# Mutating a nanobody against an XRE-family antidote protein

The target is a plasmid maintenance system antidote protein of the XRE family from Geovibrionaceae, possibly a single domain of it. The site is largely helical, with flanking loops, and mixes hydrophobic and charged side chains.

Target sequence: MFDRSKITRELSHPGEILKDIYIADTPGLTQQKLAYALGVSFRTINQICNKHRGVTPEVAVRLAKYFNTSPELWLNLQMSYDLQKAERTVDVSNIKPMAV

Starting nanobody (VHH): QVQLQESGGGLVQPGGSLRLSCAASGDYDDFFRWGWYRQAPGHQRELVAVKIDMMPPTYTESVKGRFTISRDNARKMVYLQMNSLKPEDTAVYYCNAYITFRVGGLLGIGKYWGQGTQVTVSS

Predicted structure:
């Protein structure tokens, strides 16, 4: 098993993928129009796109329906981003592993 | 690391055809989103064609009906078929792709650019 904490490559927040691919590559689509189509607030979409808010399972389902993706695409990106960040920042030095 | 390399550019007469290719090399899973951009001297780089997963491709208006984006079954090579070429299509053409990869089992998507290939359309 490799130690993922030593890998320096930064994983993408799902909001970056939403903003730079799905919104940017869809002619005429704005964050405001997307929020309306999904039935969520503009603030929700804007904060996700700016990486200040994560994609919840509810939002993942809405994005999946609108863009014809799986909900798991969004959730796997979110989980991967969050887990990498947690593994780099959470101090576990005082936790003793259970005996193997 | 992933690297993109374009090929297939060259000099062609008006009305001719070229097929550009973009090969990905390195450690990765698959193309997620791929496209072609071009830049003529003195102009900004512009989108030519883009494809995301199962969505229909998007083309800039000036190439619609003449250019076709595609990829092979192995998902390691993407193409731009350019028909009915015009002098205004003269530019450096760049491959751009978002490519999935794994970091210790975690999902990532990286953005990559090729180095460009020259297309010149003149008599």
């Amino acid at each position: 098993m490799f130690d993922r904490s030593k890998i320096t490559r930064e994983l993408s927040h799902p909001g970056e993928i939403l903003k730079d691919i799905y919104i940017a590559d869809t002619p005429g689509l704005t964050q405001q129009k997307l929020a309306y189509a999904l039935g969520v607030s503009f603030r929700t979409i804007n904060q996700i796109c700016n990486k200040h808010r994560g994609v919840t399972p509810e939002v993942a389902v809405r994005l999946a329906k609108y863009f014809n993706t799986s909900p798991e695409l969004w959730l796997n990106l979110q989980m991967s981003y969050d887990l990498q960040k947690a593994e780099r920042t959470v101090d576990v030095s005082n936790i003793k592993p259970m005996a193997v | 690391q992933v690297q993109l390399q374009e090929s297939g550019g060259g000099l062609v007469q008006p009305g001719g055809s070229l097929r550009l290719s973009c090969a990905a090399s390195g450690d990765y899973d698959d193309f997620f989103r791929w496209g072609w951009y071009r830049q003529a001297p003195g102009h900004q780089r512009e989108l030519v064609a883009v494809k995301i997963d199962m969505m229909p491709p998007t083309y800039t208006e000036s190439v619609k009906g003449r250019f076709t984006i595609s990829r092979d079954n192995a998902r390691k090579m993407v193409y731009l078929q350019m028909n009915s070429l015009k002098p205004e299509d003269t530019a450096v053409y760049y491959c751009n792709a978002y490519i999935t990869f794994r970091v210790g089992g975690l999902l990532g998507i990286g953005k990559y650019w090729g180095q460009g290939t020259q297309v010149t359309v003149s008599s």

Numbering is sequential along each chain, with no antibody scheme applied. All structures and binding effects described here were computed, not measured.

At the start, the binder's CDR1 and CDR2 sat around the target's Ile21, Tyr22 and Asp25. Its CDR3 reached from the target's Arg4, Arg9 and Leu11 to the helix carrying Leu77 and Ser80.

## Step 1: Leu106Ile

Predicted affinity was far lower with Leu106Ile in CDR3. Leucine had packed against the target's Arg4, Leu11, Ser80, Leu83 and Gln84, whereas isoleucine reached only Met79 and Ser80. The pose shifted, and binder Gly104 lost its backbone hydrogen bond to target Arg4. Isoleucine branches closer to the backbone, which probably fitted poorly here.

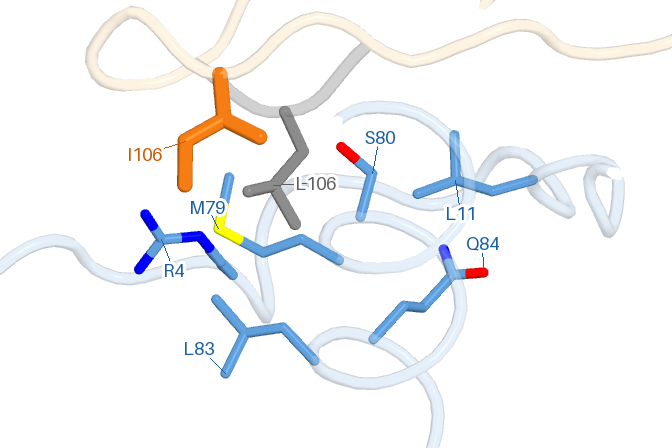
Leu106Ile near target Arg4, Leu11 and Ser80, with the old side chain gray, the new one orange and target residues blue. Here and below, any dashes link polar atoms that lie close in one sampled model; some don't hold up in repeat predictions, and the text doesn't count them.

## Step 2: Arg33Gln, Phe101Thr, Gly104Phe

Arg33Gln in CDR1, with Phe101Thr and Gly104Phe in CDR3, scored far below the starting design. No reliable binding pose emerged. The original residues had supplied a salt bridge to target Asp25, packing on Arg9 and Leu11, and a backbone bond to Arg4, respectively, but their contributions could not be separated.

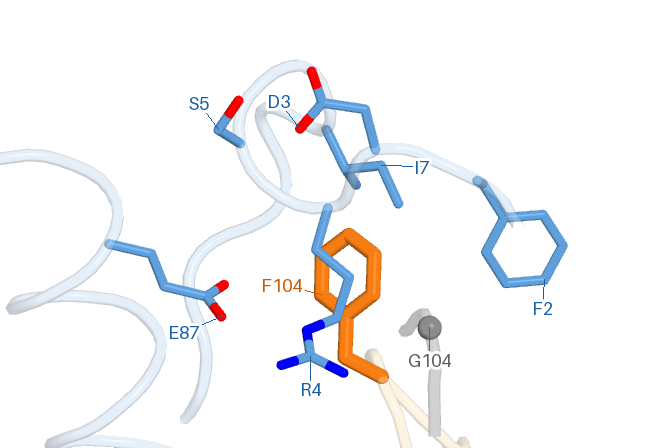
Gly104Phe overlaid on the earlier pose, near target Phe2, Arg4 and Ile7.

## Step 3: Leu107Asn

The CDR3 mutation Leu107Asn was predicted to weaken binding. The backbone hydrogen bond to target Ser80 survived, but packing against Asn76 and Leu77 disappeared. A polar amide was probably a poor replacement for leucine on this partly hydrophobic surface.

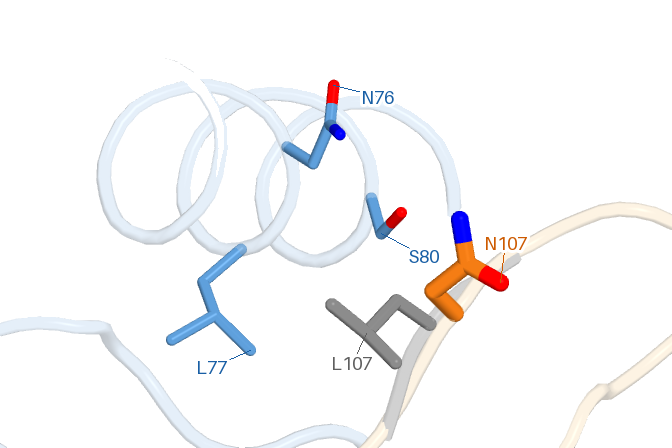
Leu107Asn beside target Asn76, Leu77 and Ser80.

## Step 4: Leu106Arg

Leu106Arg scored far below the starting design. Arginine formed a salt bridge with target Glu87 and still touched Leu83, but gave up Arg4, Leu11, Ser80 and Gln84. The charge pair apparently could not repay the lost packing.

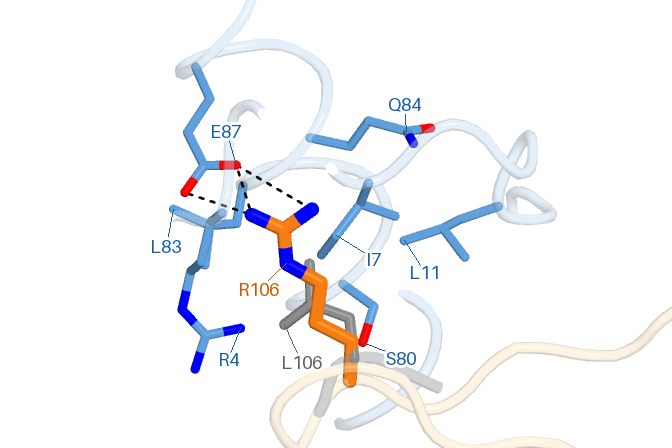
Leu106Arg among target Arg4, Leu11, Leu83 and Glu87.

## Step 5: Met54Gly, Met55Leu, Ile109Val

With Met54Gly and Met55Leu in CDR2 and Ile109Val in CDR3, predicted affinity was higher, and all three were carried forward. Met54 had made no stable contact, while glycine's backbone hydrogen-bonded to target Asn68. Leu55 kept target Tyr22 and added Phe67, a natural partner for a hydrophobic side chain. Val109 kept target Ile17 but lost Leu77 and a backbone bond to Ser12. The CDR2 gains may have outweighed those losses, though no mutation was tested alone.

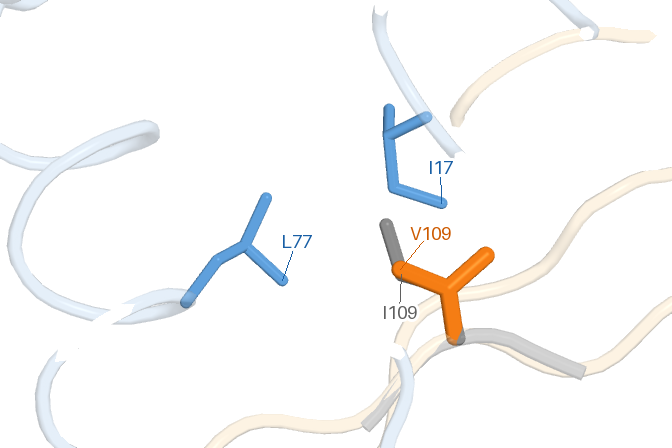
Ile109Val next to target Ile17 and Leu77.

## Step 6: Tyr112Phe

Tyr112Phe in CDR3 left predicted affinity about the same and was not kept. Without the hydroxyl, the hydrogen bond to target Arg9 gave way to a glancing contact, suggesting that this bond contributed little.

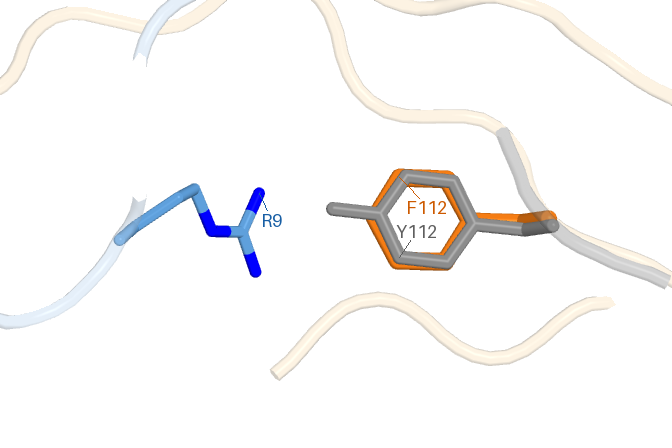
Tyr112Phe beside target Arg9.

## Step 7: Thr58Phe, Gly108Leu, Tyr112Glu

Together, Thr58Phe in CDR2 and Gly108Leu and Tyr112Glu in CDR3 were predicted to weaken binding greatly. Phe58 stayed on target Pro27, and Glu112 made no lasting contact with Arg9 despite its opposite charge. Leu108 packed on target Leu11, which glycine had only grazed, while binder Phe101 lost that contact. Crowding around Leu11 was one possible cause.

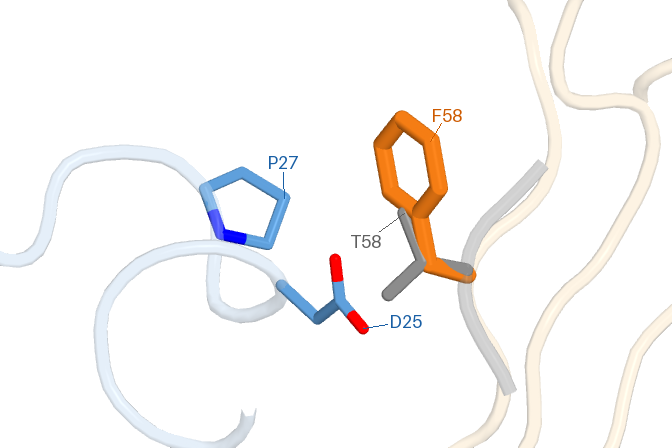
Thr58Phe near target Asp25 and Pro27.

## Step 8: Val50Lys

Predicted affinity was lower for Val50Lys in CDR2. Lysine kept valine's packing on target Asp25 and added a salt bridge, so the contacts did not explain the drop. Binder Arg33 already paired with that aspartate, perhaps leaving little benefit in another positive charge.

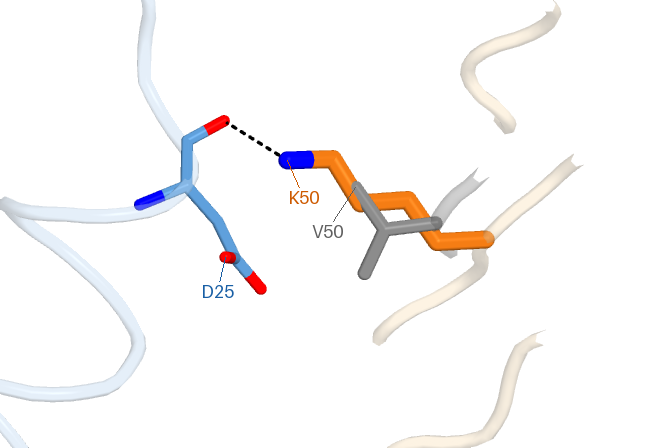
Val50Lys against target Asp25.

## Step 9: Gly54Leu, Phe101Gly, Val103Leu

Gly54Leu in CDR2, combined with Phe101Gly and Val103Leu in CDR3, scored far below the best design so far. The complex could not be modelled with confidence. Removing the ring that covered target Arg9 and Leu11 may have mattered, but so might the changes facing Asn68 and Ile7.

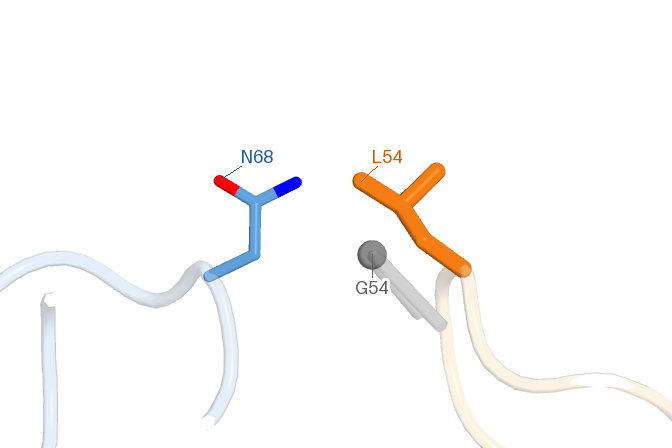
Gly54Leu near target Asn68.

## Step 10: Gly110Gln

Gly110Gln in CDR3 scored about level with the best design so far and was dropped. Glutamine hydrogen-bonded to target Arg9, which glycine had only brushed, but binder Tyr112 lost its own bond there. In effect, the arginine swapped partners.

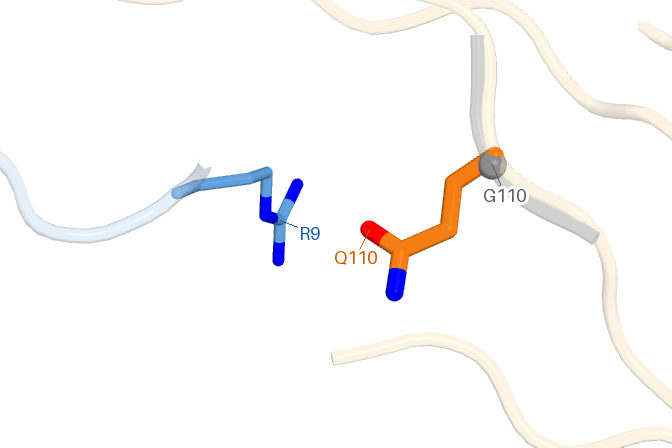
Gly110Gln beside target Arg9.

## Step 11: Leu107Thr

Leu107Thr lowered predicted affinity. Like asparagine, threonine kept the backbone bond to target Ser80 and lost the packing on Asn76 and Leu77. Both results suggested that leucine's hydrophobic reach mattered.

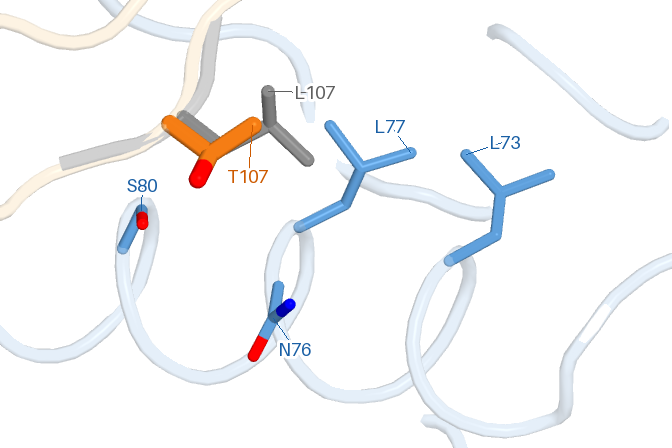
Leu107Thr near target Leu73, Asn76, Leu77 and Ser80.

## Step 12: Leu55Ile, Phe101Trp, Leu106Tyr

Predicted affinity was much lower with Leu55Ile, Phe101Trp and Leu106Tyr. Ile55 retained target Tyr22 and Phe67, both larger aromatics reached Ile7, and Tyr106 hydrogen-bonded to Glu87 while leaving Ser80. Elsewhere, the binder lost its hydrogen bonds from Gly54 to target Asn68 and from Tyr112 to Arg9. The extra bulk may have unsettled the overall fit.

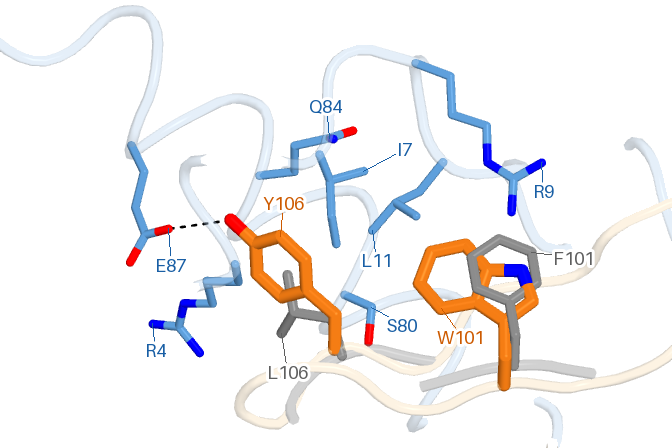
Leu106Tyr and Phe101Trp around target Ile7, Arg9, Leu11 and Glu87.

## Step 13: Gly54Asn

Gly54Asn made no appreciable difference to predicted affinity, so glycine stayed. Asparagine preserved the backbone hydrogen bond to target Asn68 and added packing against it. A bond made by the backbone can tolerate a different side chain, as it appeared to here.

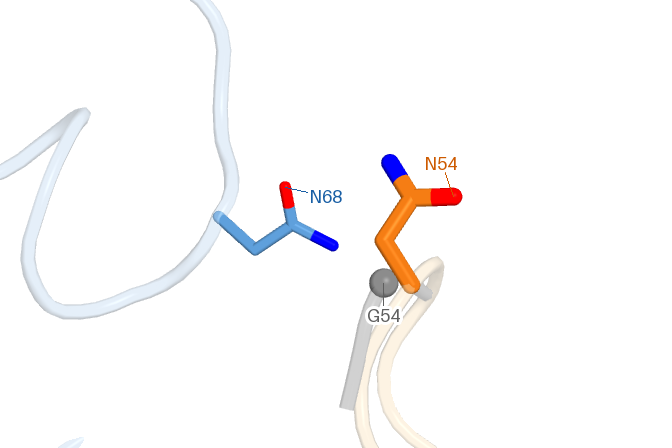
Gly54Asn next to target Asn68.

## Step 14: Tyr28Phe, Leu55Arg, Phe101Ile

Tyr28Phe in CDR1, along with Leu55Arg and Phe101Ile, was predicted to weaken binding sharply. Neither residue at position 28 held a target contact. Arg55 left target Phe67 and only skimmed Tyr22 and Thr26, while Ile101 lost Arg9 and Leu11. Binder Leu107 also came off target Asn76 and Leu77. Binder Val109 gained backbone bonding to target Ser12, apparently too little to offset the lost packing.

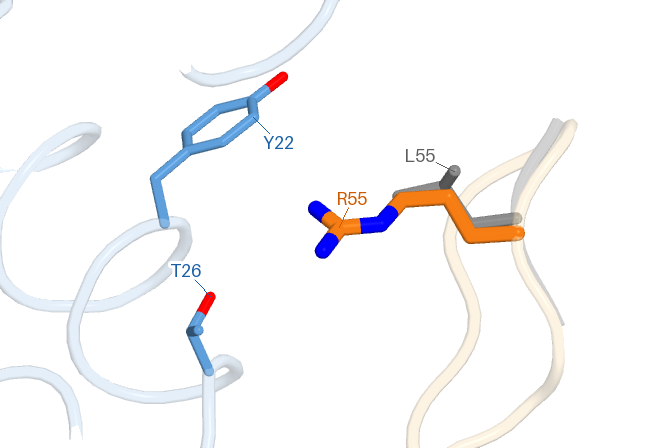
Leu55Arg near target Tyr22 and Thr26, with the old binder overlaid on the new pose.

## Step 15: Ile52Ala, Gly105His, Leu106Arg

The combination of Ile52Ala in CDR2 with Gly105His and Leu106Arg in CDR3 scored below the best design so far. Alanine was too short to reproduce isoleucine's packing on target Ile21, Tyr22 and Asp25, and His105 merely grazed Met79. Arg106 again paired with target Glu87 but sat close to the like-charged Arg4, which lost its bond to binder Gly104. Both lost packing and repulsion may have contributed.

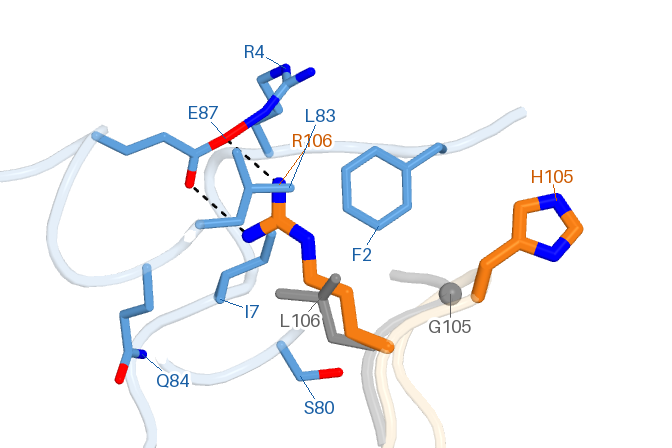
Leu106Arg and Gly105His near target Arg4, Leu83 and Glu87.

## Step 16: Arg33Lys, Thr58Asp, Leu107Ile

Arg33Lys, Thr58Asp and Leu107Ile gave a far lower predicted affinity. Lys33 kept the salt bridge to target Asp25 but no longer packed on Ile21, and Asp58 lost Pro27. Ile107 held the backbone bond to target Ser80 yet missed Asn76 and Leu77, hinting that shape mattered there as well as hydrophobicity.

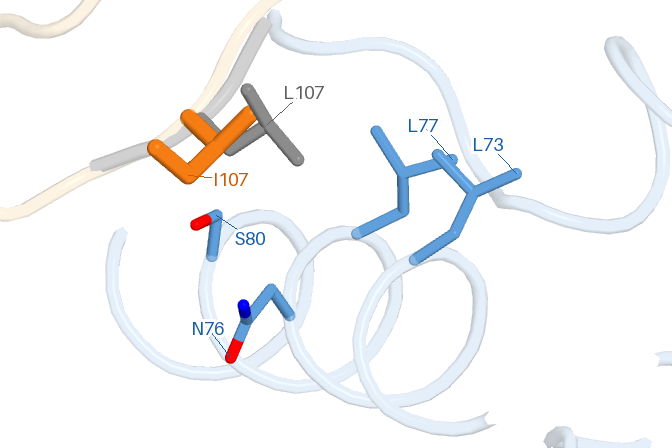
Leu107Ile beside target Asn76, Leu77 and Ser80.

## Step 17: Tyr98Arg, Gly105Ile, Gly108Arg

The CDR3 mutations Tyr98Arg, Gly105Ile and Gly108Arg scored well below the best design so far, a large drop. Arg98 stayed on target Ile21, and Ile105 gained Leu83. Arg108 packed on target Leu11 but brought positive charge close to Arg9, and binder Phe101 lost both residues. As in step 7, bulk at position 108 may have displaced the ring.

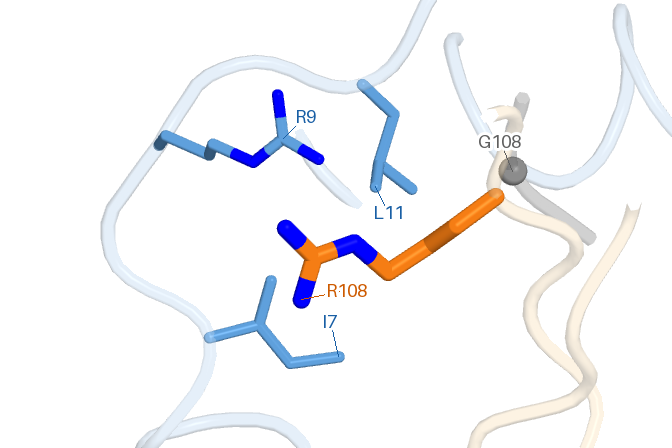
Gly108Arg near target Ile7, Arg9 and Leu11.

## Step 18: Phe32Leu

Phe32Leu in CDR1 was predicted to strengthen binding and became the best design so far. Phenylalanine had packed on target Ile17, Ile21, Tyr22 and Leu73, while leucine kept only Leu73. The contacts did not account for the gain, though a smaller hydrophobic side chain might have eased crowding.

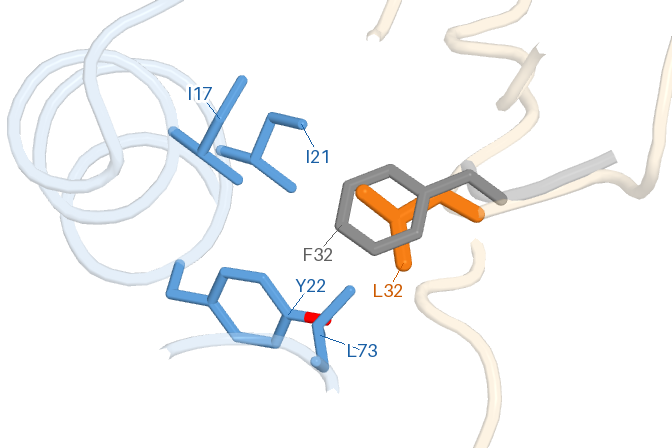
Phe32Leu among target Ile17, Ile21, Tyr22 and Leu73.

## Step 19: Arg33Met, Leu106Ser, Leu107Asp

Predicted affinity fell steeply with Arg33Met, Leu106Ser and Leu107Asp, and no trustworthy pose was found. Methionine could not form a salt bridge with target Asp25, and polar residues replaced the leucines that had packed around Leu11 and Leu77. Any of these could have contributed.

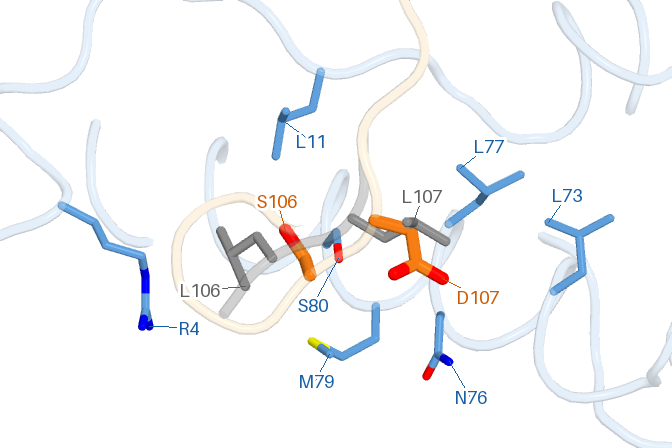
Leu106Ser and Leu107Asp overlaid on the earlier pose, near target Leu11, Leu77 and Ser80.

## The final design and what the target wants

The best design overall came from step 18 and carried Phe32Leu, Met54Gly, Met55Leu and Ile109Val. It scored far above the start, with a confidently predicted interface.

Final sequence: QVQLQESGGGLVQPGGSLRLSCAASGDYDDFLRWGWYRQAPGHQRELVAVKIDGLPPTYTESVKGRFTISRDNARKMVYLQMNSLKPEDTAVYYCNAYITFRVGGLLGVGKYWGQGTQVTVSS

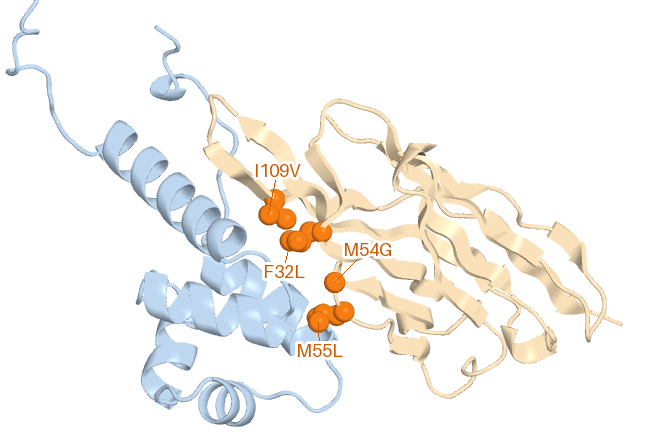
The final complex, with the target pale blue, the binder pale orange and side chains that differ from the start as orange spheres.

The predictions most clearly favored leucines at binder positions 106 and 107, the first against target Arg4, Leu11 and Ser80, the second against Asn76 and Leu77. At binder position 32, they preferred leucine to phenylalanine beside target Leu73.

Evidence for the rest came from combined mutations and was less certain. It favored binder Phe101 over target Arg9 and Leu11, with glycine nearby at binder position 108. It also supported binder Arg33 paired with target Asp25, and hydrophobic Ile52 and Leu55 around target Tyr22. Binder positions 54, 110 and 112 tolerated the single mutations tried.

The predictions argued against short polar residues at binder position 107, isoleucine or arginine at 106, lysine at 50, and probably added positive charge near target Arg4 or Arg9. Overall, they favored well-fitted hydrophobic packing over extra salt bridges or a longer list of contacts.